What stands out on this target is a phenylalanine sitting out on a loop, an aromatic ring that a binder can cover. The target is a MoaD/ThiS family protein from Sphingomonas chungangi (possibly one domain of it), and the binder is an antibody Fv. Every structure here is a model, and every effect on binding is a prediction computed from models, not something seen at the bench.

Target sequence: MKSIPWNDMAVLLVEAPGGREIAAEGTLRQMVNRIAARPPSEWHRFAISLPDRRVAPFAYENDDVVVLVDAIRRGADQPR
Starting binder, the first baseline: VH: EVQLVESGGGLVQPGKSLKLSCEASGFTFSSKDMHWVRQAPGRGLESVAYISNKSYSIKYADAVKGRFTVSRDNAKNLLFLQMNILKSEDTAMYYCARLSVTSGYWGQGTMVTVSS VL: DIQMTQSPSSLPASLGDRVTINCQASQDLLKFLNWYQQKPGKAPKLLIYYANHLEDGVPSRFSGSGSGRDSSFTISSLESEDIGSYYCQQSFNRLVTFGPGTKLEIK

The two are predicted to dock like this:
């Protein structure tokens, strides 16, 4: 997997009855931690936008969310 | 190369049913969200249905709710649209599409004509 | 549902002109907006994604700008092969919606 831009500005989106809504803004790390705090059965409701990026990735959806939560739990968001 | 091939269109009478199919190749179908989009002759593009990669999320345009059902068979790389209680305003070219934030792949469409 | 509008609906232009098409959404889309070209009898073709990124193989005379509710699409110097209809499309919701289209004609 390519390097994950943990410190980039990110917008958390959540599925609601009337369509997607902005739930939070912050770093990608912060948005992934917010998702990880929810039961895994709810993760499909979330997506992440990276609006300031000039190159891919621009967003994370679907199975990407599981990959990101896995990575943060393994400490992959902690550079050395 | 991404390929999407629709089939099942034709001429039907109002009130009847028709099932469209789309065969996908050139990508991992089970990892991608899929869409049906239609275009009435001389008109613009209208989204019809959405189905997520594992079918956990399904959405319909208001005009087709309760009449149309989207489904997929990920083992066979097939997307389906079951159209019930067809109306003349359903007459359109129906496109199978793989749409995302960064992509837009379309088939060539299958024509559905509902004539009373 | 997110409602999309486009202006103008019809756009006669001369070769070499700079062409601009505007798109408005009923709510903030962030950068979740794509632009499509459709030639008569053909499926739509993606030109611009995520508001301002050029799809591979699309000429550099095409560009997109804007975010939120207002976006625009520009052809810097119109060529004859650019005739067709242009649609903006929101990718913010799972169920996408399209603008009504702009028909670009050579005058």
């Amino acid at each position: 997997m390519k390097s994950i831009p943990w410190n980039d500005m990110a917008v958390l989106l959540v599925e609601a009855p009337g369509g997607r809504e902005i739930a939070a803004e912050g770093t990608l790390r912060q948005m992934v931690n917010r998702i990880a705090a929810r039961p895994p059965s709810e993760w499909h409701r979330f997506a992440i936008s990276l609006p300031d990026r000039r190159v891919a990735p621009f967003a994370y959806e679907n199975d990407d969310v599981v990959v990101l939560v896995d990575a943060i739990r393994r400490g992959a968001d902690q550079p050395r | 190369e991404v390929q999407l091939v629709e089939s099942g269109g034709g001429l039907v009478q109002p009130g009847k049913s028709l099932k469209l199919s789309c065969e996908a190749s050139g990508f991992t179908f089970s990892s991608k969200d899929m869409h049906w989009v239609r275009q009435a002759p001389g008109r613009g593009l209208e989204s019809v249905a959405y189905i997520s990669n594992k079918s956990y999320s399904i959405k319909y345009a208001d005009a087709v709710k309760g009449r149309f059902t989207v489904s997929r068979d990920n083992a066979k790389n097939l997307l389906f649209l079951q159209m019930n209680i067809l109306k003349s305003e359903d007459t359109a070219m129906y496109y199978c599409a793989r749409l995302s934030v960064t992509s837009g792949y379309w088939g060539q469409g299958t024509m559905v004509t509902v004539s009373s | 549902d997110i409602q999309m509008t486009q202006s103008p609906s019809s756009l006669p232009a001369s070769l070499g002109d700079r062409v601009t098409i505007n798109c408005q959404a009923s709510q903030d889309l962030l950068k979740f907006l794509n632009w499509y070209q459709q030639k008569p009898g053909k499926a739509p073709k993606l030109l611009i994604y995520y508001a301002n990124h050029l799809e591979d193989g699309v000429p550099s005379r095409f560009s997109g700008s804007g975010s939120g509710r207002d976006s625009s699409f520009t052809i810097s110097s119109l060529e004859s092969e650019d005739i067709g209809s242009y649609y903006c499309q929101q990718s913010f919701n799972r169920l996408v919606t399209f603008g009504p289209g702009t028909k670009l004609e050579i005058k």

That phenylalanine is target F58. Around it lie a greasy strand patch (V11, L13, I22), charged residues (E15, R20, R54, D63) and the P51 loop. The starting light chain covers most of this, while the heavy chain works the E15, N62 and D63 edge. Numbering is sequential along each chain, not an antibody scheme.

### Mutant 1: heavy-chain N53Y/T102W, light-chain R94Y

This triple change is predicted to be severely damaging, so the baseline stays. In the baseline, heavy-chain N53 (CDR-H2) hydrogen-bonds target D63, T102 (CDR-H3) grazes F58, and light-chain R94 (CDR-L3) forms a salt bridge with E15 and bonds the backbone of H44. The model can't place the new side chains reliably. One likely factor is that tyrosine has no positive charge to offer E15, but the three changes can't be separated.

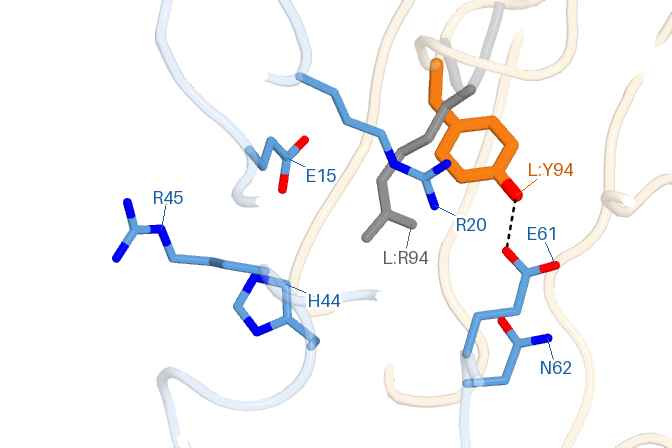
Light-chain R94Y beside target E15, R20, H44, R45, E61 and N62, with the old side chain in gray, the new one in orange and the target's residues in blue. These views use one predicted model apiece and draw its polar contacts as dashes; only those that persist from model to model count as bonds in the text.

### Mutant 2: light-chain F32Y/N93Y

Here the pair is predicted to be tolerated, landing about level with the baseline, and it isn't carried forward. In CDR-L1, Y32 keeps F32's contact with target L13 and S49. In CDR-L3, N93 gives up its hydrogen bond to the R20 backbone, and Y93 lies against G19 and R20 instead. Heavy-chain K59 also loses its salt bridge with E15. Perhaps the added aromatic surface makes up for the lost polar contacts.

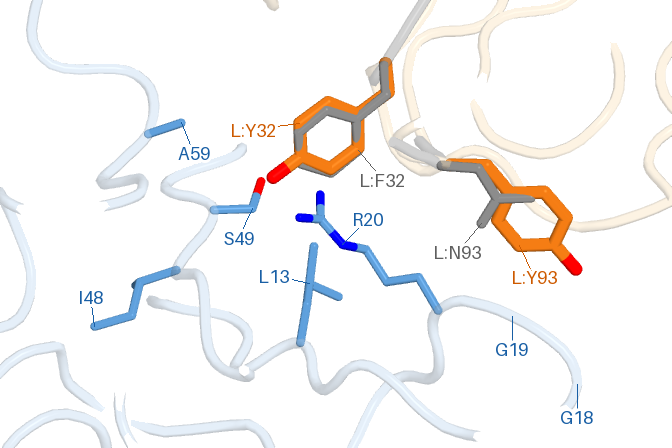
Light-chain F32Y and N93Y near target L13, G18, G19, R20, I48, S49 and A59.

### Mutant 3: light-chain F32D/N93R

Both positions change again, and the result is predicted to be severely damaging; the baseline is kept. F32 was resting on target L13 and S49, and N93 was bonded to the R20 backbone. No trustworthy new contacts come out of the model. The chemistry looks unfavorable at both sites: D32 would put a charge against greasy L13, and R93 would bring a second positive charge towards R20.

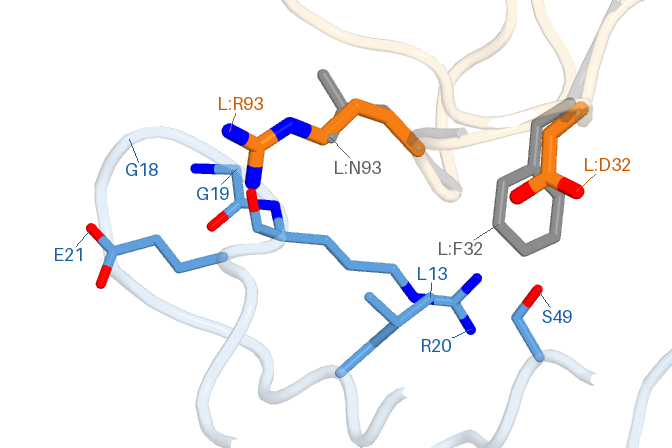
Light-chain F32D and N93R laid onto the earlier design's pose, with target L13, G18, G19, R20, E21 and S49.

### Mutant 4: light-chain K31L/F32I/S91Y/F92W

With four light-chain changes at once, this mutant is predicted to be severely damaging and is dropped. K31 (CDR-L1) had bonded the backbone of target P51, and F92 (CDR-L3) had covered L13 and R20 while its own backbone bonded R20. S91 made only slight contact with R20. The modeled placement is too uncertain to say what replaces these. Leucine certainly can't supply K31's side-chain hydrogen bond, though that needn't be the main problem.

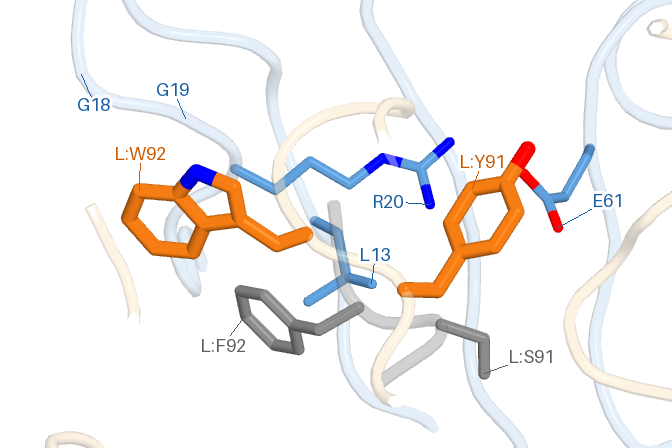
Light-chain F92W and S91Y laid onto the earlier design's pose, with target L13, G18, G19, R20 and E61.

### Mutant 5: heavy-chain N53D, light-chain N52E/H53F/S91G

Taken together, these changes are predicted to be clearly advantageous, and all four enter the baseline. In CDR-L2, N52 had no lasting contact, whereas E52 forms a salt bridge with target R54. Next to it, F53 keeps H53's contacts with R54 and F58. G91 still only brushes R20. Heavy-chain D53 swaps the hydrogen bond to D63 for contact with N62, leaving two negative charges near each other. The opposite-charge pairing at R54 is the likeliest help, but nothing isolates it.

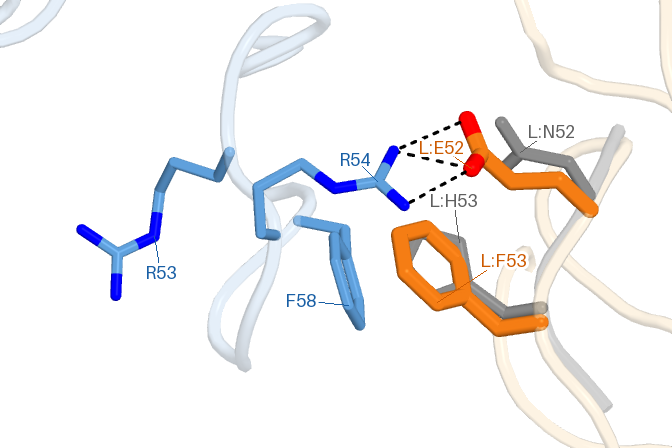
Light-chain H53F and N52E near target R53, R54 and F58.

### Mutant 6: heavy-chain Y56R, light-chain L30I/F32L

This set is also predicted to be clearly advantageous, and it is carried forward. Heavy-chain R56 (CDR-H2) keeps Y56's contact with target H44. In CDR-L1, I30 stays on V11 but leaves I22, and L32 makes a lighter contact with L13 and S49 than F32 did. Light-chain Y50 also loses its bond to the F58 backbone. On paper the interface has shrunk, so the contacts don't explain the gain.

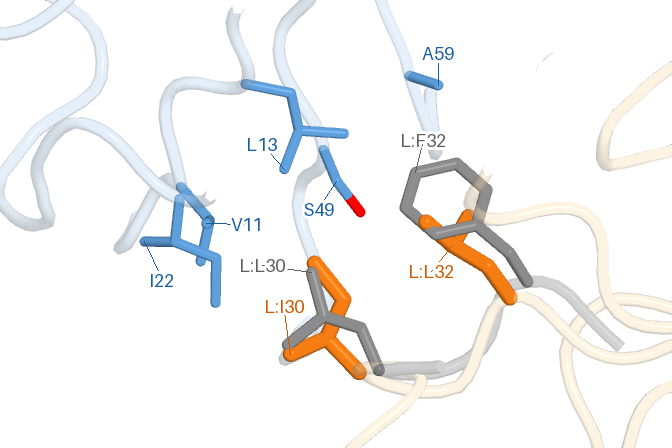
Light-chain L30I and F32L near target V11, L13, I22, S49 and A59.

### Mutant 7: light-chain I30D/Y50E/F53P/N93L

Four light-chain positions move here, and the prediction is severely damaging, so the baseline holds. It had I30 on target V11, Y50 (CDR-L2) bonded to S49 and the L50 backbone while covering P51 and F58, F53 on R54 and F58, and N93 on the R20 backbone. None of the replacements is placed with confidence. A charged D30 facing greasy V11 and the loss of two aromatic rings near F58 are plausible reasons.

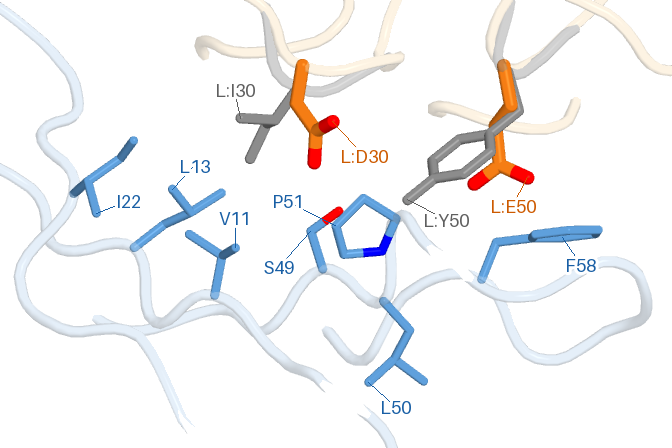
Light-chain Y50E and I30D laid onto the earlier design's pose, with target V11, L13, I22, S49, L50, P51 and F58.

### Mutant 8: heavy-chain K54L, light-chain I30T/F92L/N93Q

Despite some gentle-looking swaps, this combination is predicted to be severely damaging and goes no further. T30 still reaches target V11, and Q93 keeps the bond to the R20 backbone while adding contact with G19 and R20. L92 retains its backbone bond to R20 and its hold on L13, but no longer covers R20 or I22. Heavy-chain L54 loses a slight contact with D63. Several new contacts appear elsewhere, so the smaller, non-aromatic L92 is at best a partial explanation.

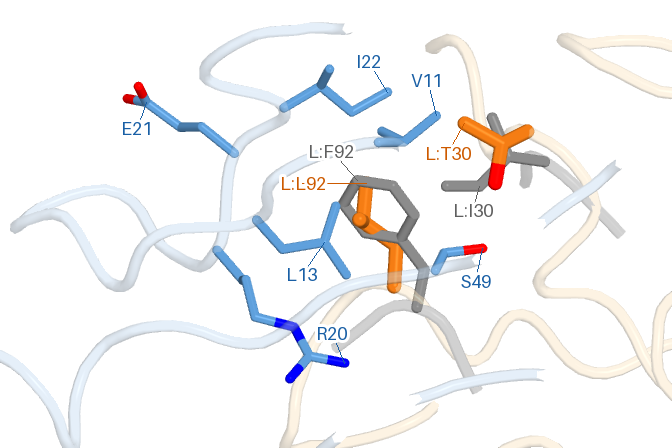
Light-chain F92L and I30T near target V11, L13, R20, E21, I22 and S49.

### Mutant 9: heavy-chain D53K/T102S, light-chain F53L

This trio is predicted to be severely damaging, and the baseline is unchanged. S102 still sits against target F58, and light-chain L53 still touches R54 and F58. Heavy-chain K53 moves off N62 to a marginal contact with D63 and D64, and R56 lets go of H44. Lysine should suit those acids better than aspartate does, so charge alone doesn't account for the result. Leucine's lack of a ring beside F58 may contribute.

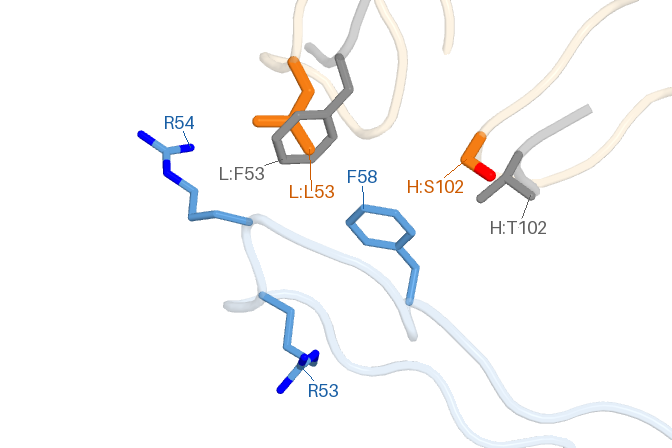
Light-chain F53L and heavy-chain T102S near target R53, R54 and F58.

### Mutant 10: heavy-chain K59H/V101G

This pair is predicted to be clearly advantageous, and both changes join the baseline. In CDR-H2, K59's salt bridge with target E15 becomes a hydrogen bond from H59, and neighboring S57 now bonds E15 too. In CDR-H3, V101 had touched A59 and E61 only lightly, and G101 has no lasting contact; T102 comes away from F58. The extra polar contact at E15 may outweigh those losses, though the two changes arrive together.

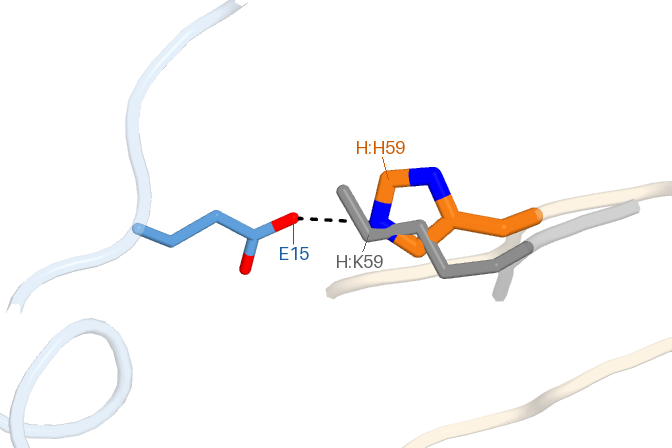
Heavy-chain K59H beside target E15.

### Mutant 11: light-chain K31I/Y49L/G91R

Changed together, these three are predicted to be severely damaging, so none is kept. K31 was bonded to the target P51 backbone, the framework residue Y49 lay against F58, and G91 bonded R20 through its own backbone. What follows is unclear, since the modeled pose isn't reliable. A fair inference is that I31 forfeits a hydrogen bond and R91 brings positive charge towards R20.

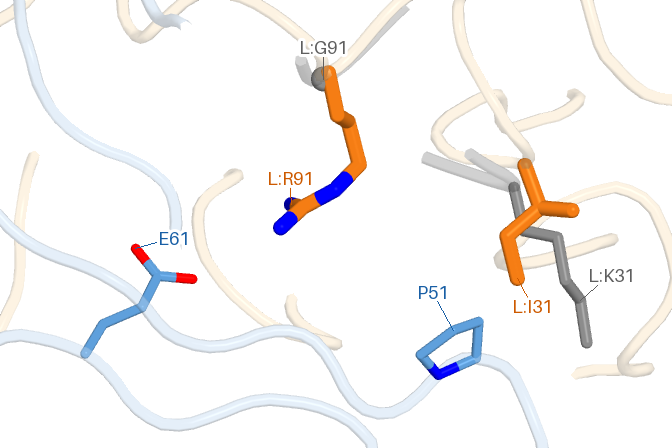
Light-chain K31I and G91R laid onto the earlier design's pose, with target P51 and E61.

### Mutant 12: light-chain L32K/E52D/F53K/R94K

All four changes are in the light chain, and the outcome is predicted to be severely damaging; the baseline stands. D52, one carbon shorter than E52, loses the salt bridge with target R54. K94 keeps its pairing with E15 but not the bond to the H44 backbone. K32 bonds S49 yet sits near R20, and K53 still covers R54 and F58. K31 also releases P51. Extra positive charge next to R20 and R54 is the probable common thread.

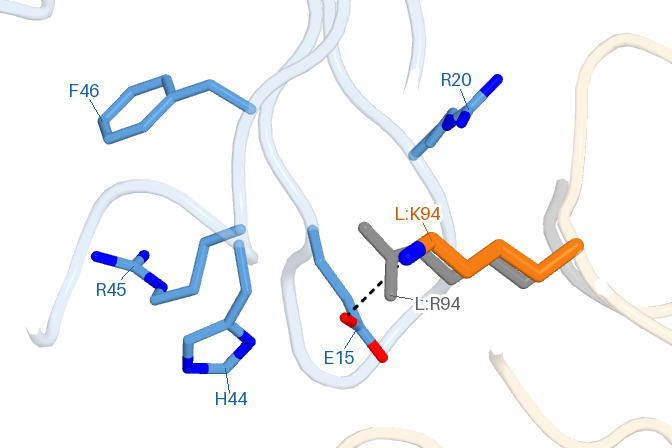
Light-chain R94K near target E15, R20, H44, R45 and F46.

### Mutant 13: heavy-chain K32Y/S57Y/S100N, light-chain G91D

The combination is predicted to be severely damaging, and the baseline carries on. Heavy-chain S57 had hydrogen-bonded target E15, and light-chain G91 had bonded R20 through its backbone. K32 and S100 had only slight contacts, with N62 and E61. The new contacts can't be read with any confidence. Y57 is far bulkier than serine and may not fit beside E15, but the other three changes are equally open to blame.

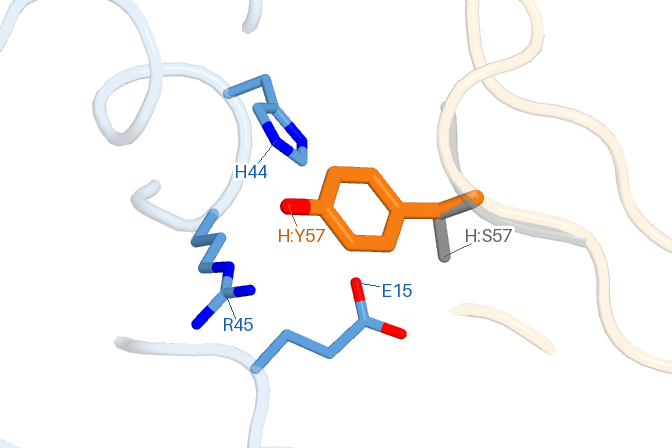
Heavy-chain S57Y laid onto the earlier design's pose, with target E15, H44 and R45.

### Mutant 14: heavy-chain D53T, light-chain N93Y

This double change is predicted to be severely damaging and is set aside. The baseline has heavy-chain D53 against target N62 and light-chain N93 bonded to the R20 backbone. Neither replacement gets a dependable position. N93Y was tolerated alongside F32Y in an earlier background, so tyrosine isn't ruled out at 93 in general. The contacts don't settle whether D53T or the changed background matters more.

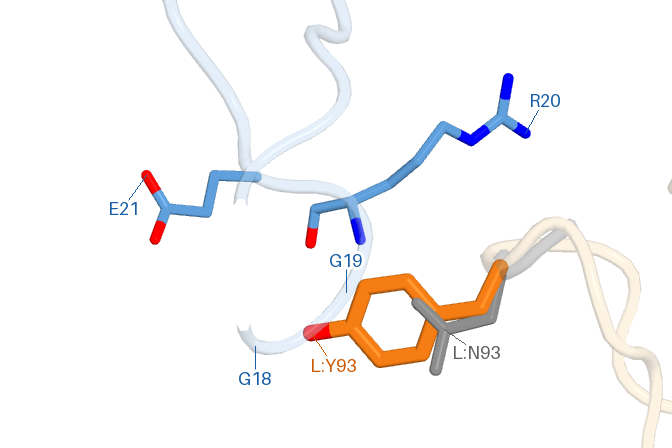
Light-chain N93Y laid onto the earlier design's pose, with target G18, G19, R20 and E21.

### Mutant 15: heavy-chain S31D, light-chain G91F

Here the prediction is tolerated: no real difference from the baseline, which stays in place. Light-chain F91 keeps the backbone bond to target R20. Heavy-chain S31 (CDR-H1) had bonded N62 through its backbone and touched D63; D31 instead faces D63 with the same charge. K54's salt bridge with D63 goes, as do K31's contacts with P51. Such losses would suggest a worse result, so the contacts don't explain the tie.

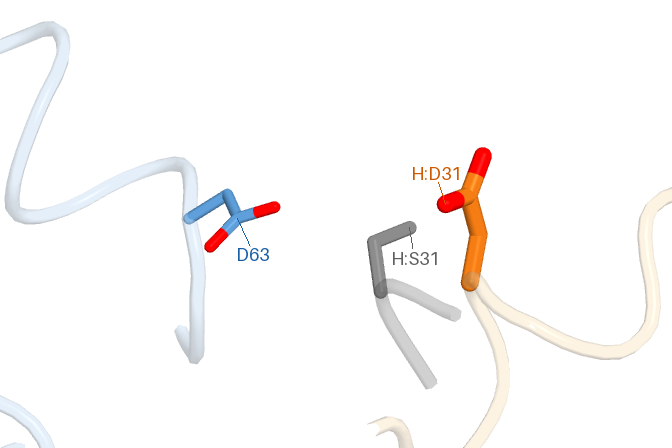
Heavy-chain S31D beside target D63.

### Mutant 16: light-chain I30F/Y50L

The pair is predicted to be severely damaging, and neither change is adopted. F30 shifts from target V11 to I22. L50 keeps contact with F58 but loses Y50's bonds to S49 and the L50 backbone, along with its cover of L50 and P51. K31 lets go of P51 as well. Leucine has no hydroxyl and no ring, which probably accounts for part of the damage.

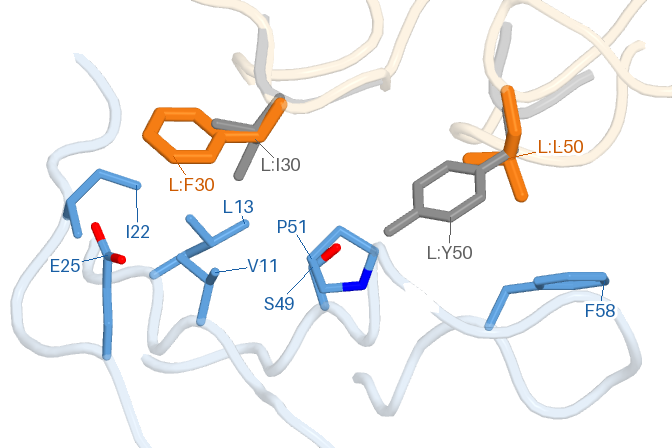
Light-chain Y50L and I30F near target V11, L13, I22, E25, S49, P51 and F58.

### What this target wants from a binder

The overall best is mutant 10, which is predicted to be far more advantageous than the starting design.

Final binder: VH: EVQLVESGGGLVQPGKSLKLSCEASGFTFSSKDMHWVRQAPGRGLESVAYISDKSRSIHYADAVKGRFTVSRDNAKNLLFLQMNILKSEDTAMYYCARLSGTSGYWGQGTMVTVSS VL: DIQMTQSPSSLPASLGDRVTINCQASQDLIKLLNWYQQKPGKAPKLLIYYAEFLEDGVPSRFSGSGSGRDSSFTISSLESEDIGSYYCQQGFNRLVTFGPGTKLEIK

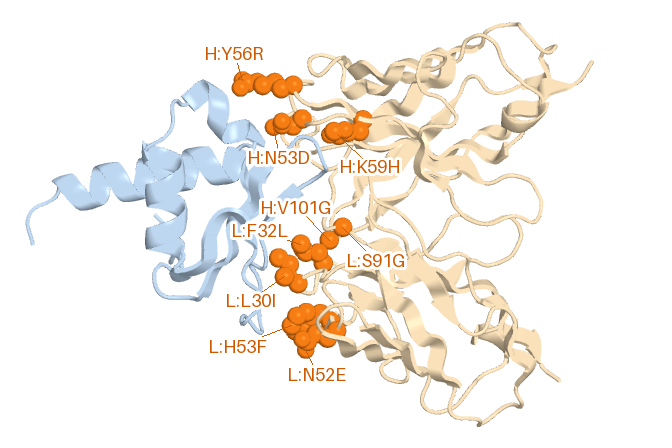
The whole final complex, with the target in pale blue, the binder in pale orange and the side chains that differ from the start as orange spheres.

No change was tried alone, so treat these lessons as leanings. Around target F58, the predictions favor aromatic light-chain residues: Y49, Y50 and F53. Every mutant that replaced one of them with a non-aromatic residue fared badly. F92, over L13, R20 and I22, follows the same pattern, and even tryptophan did poorly there in company.

For charge, the predictions favor light-chain E52 against R54, with the shorter aspartate a poor stand-in, and R94 against E15. K31 seems worth keeping for the P51 backbone. On the heavy chain, small S57 and H59 suit E15, and K54 can pair with D63. D53 is favored despite its neighbor D63, for reasons the contacts don't show.

At light-chain 30, facing V11, isoleucine is the best-supported choice. Position 32 accepts leucine, phenylalanine or tyrosine, while the mutants with a charge there did badly. Keep N93 for the R20 backbone, and glycine at 91, where phenylalanine was also tolerated. Above all, avoid adding positive charge near R20 or R54, or placing charge against the greasy V11 and L13 patch.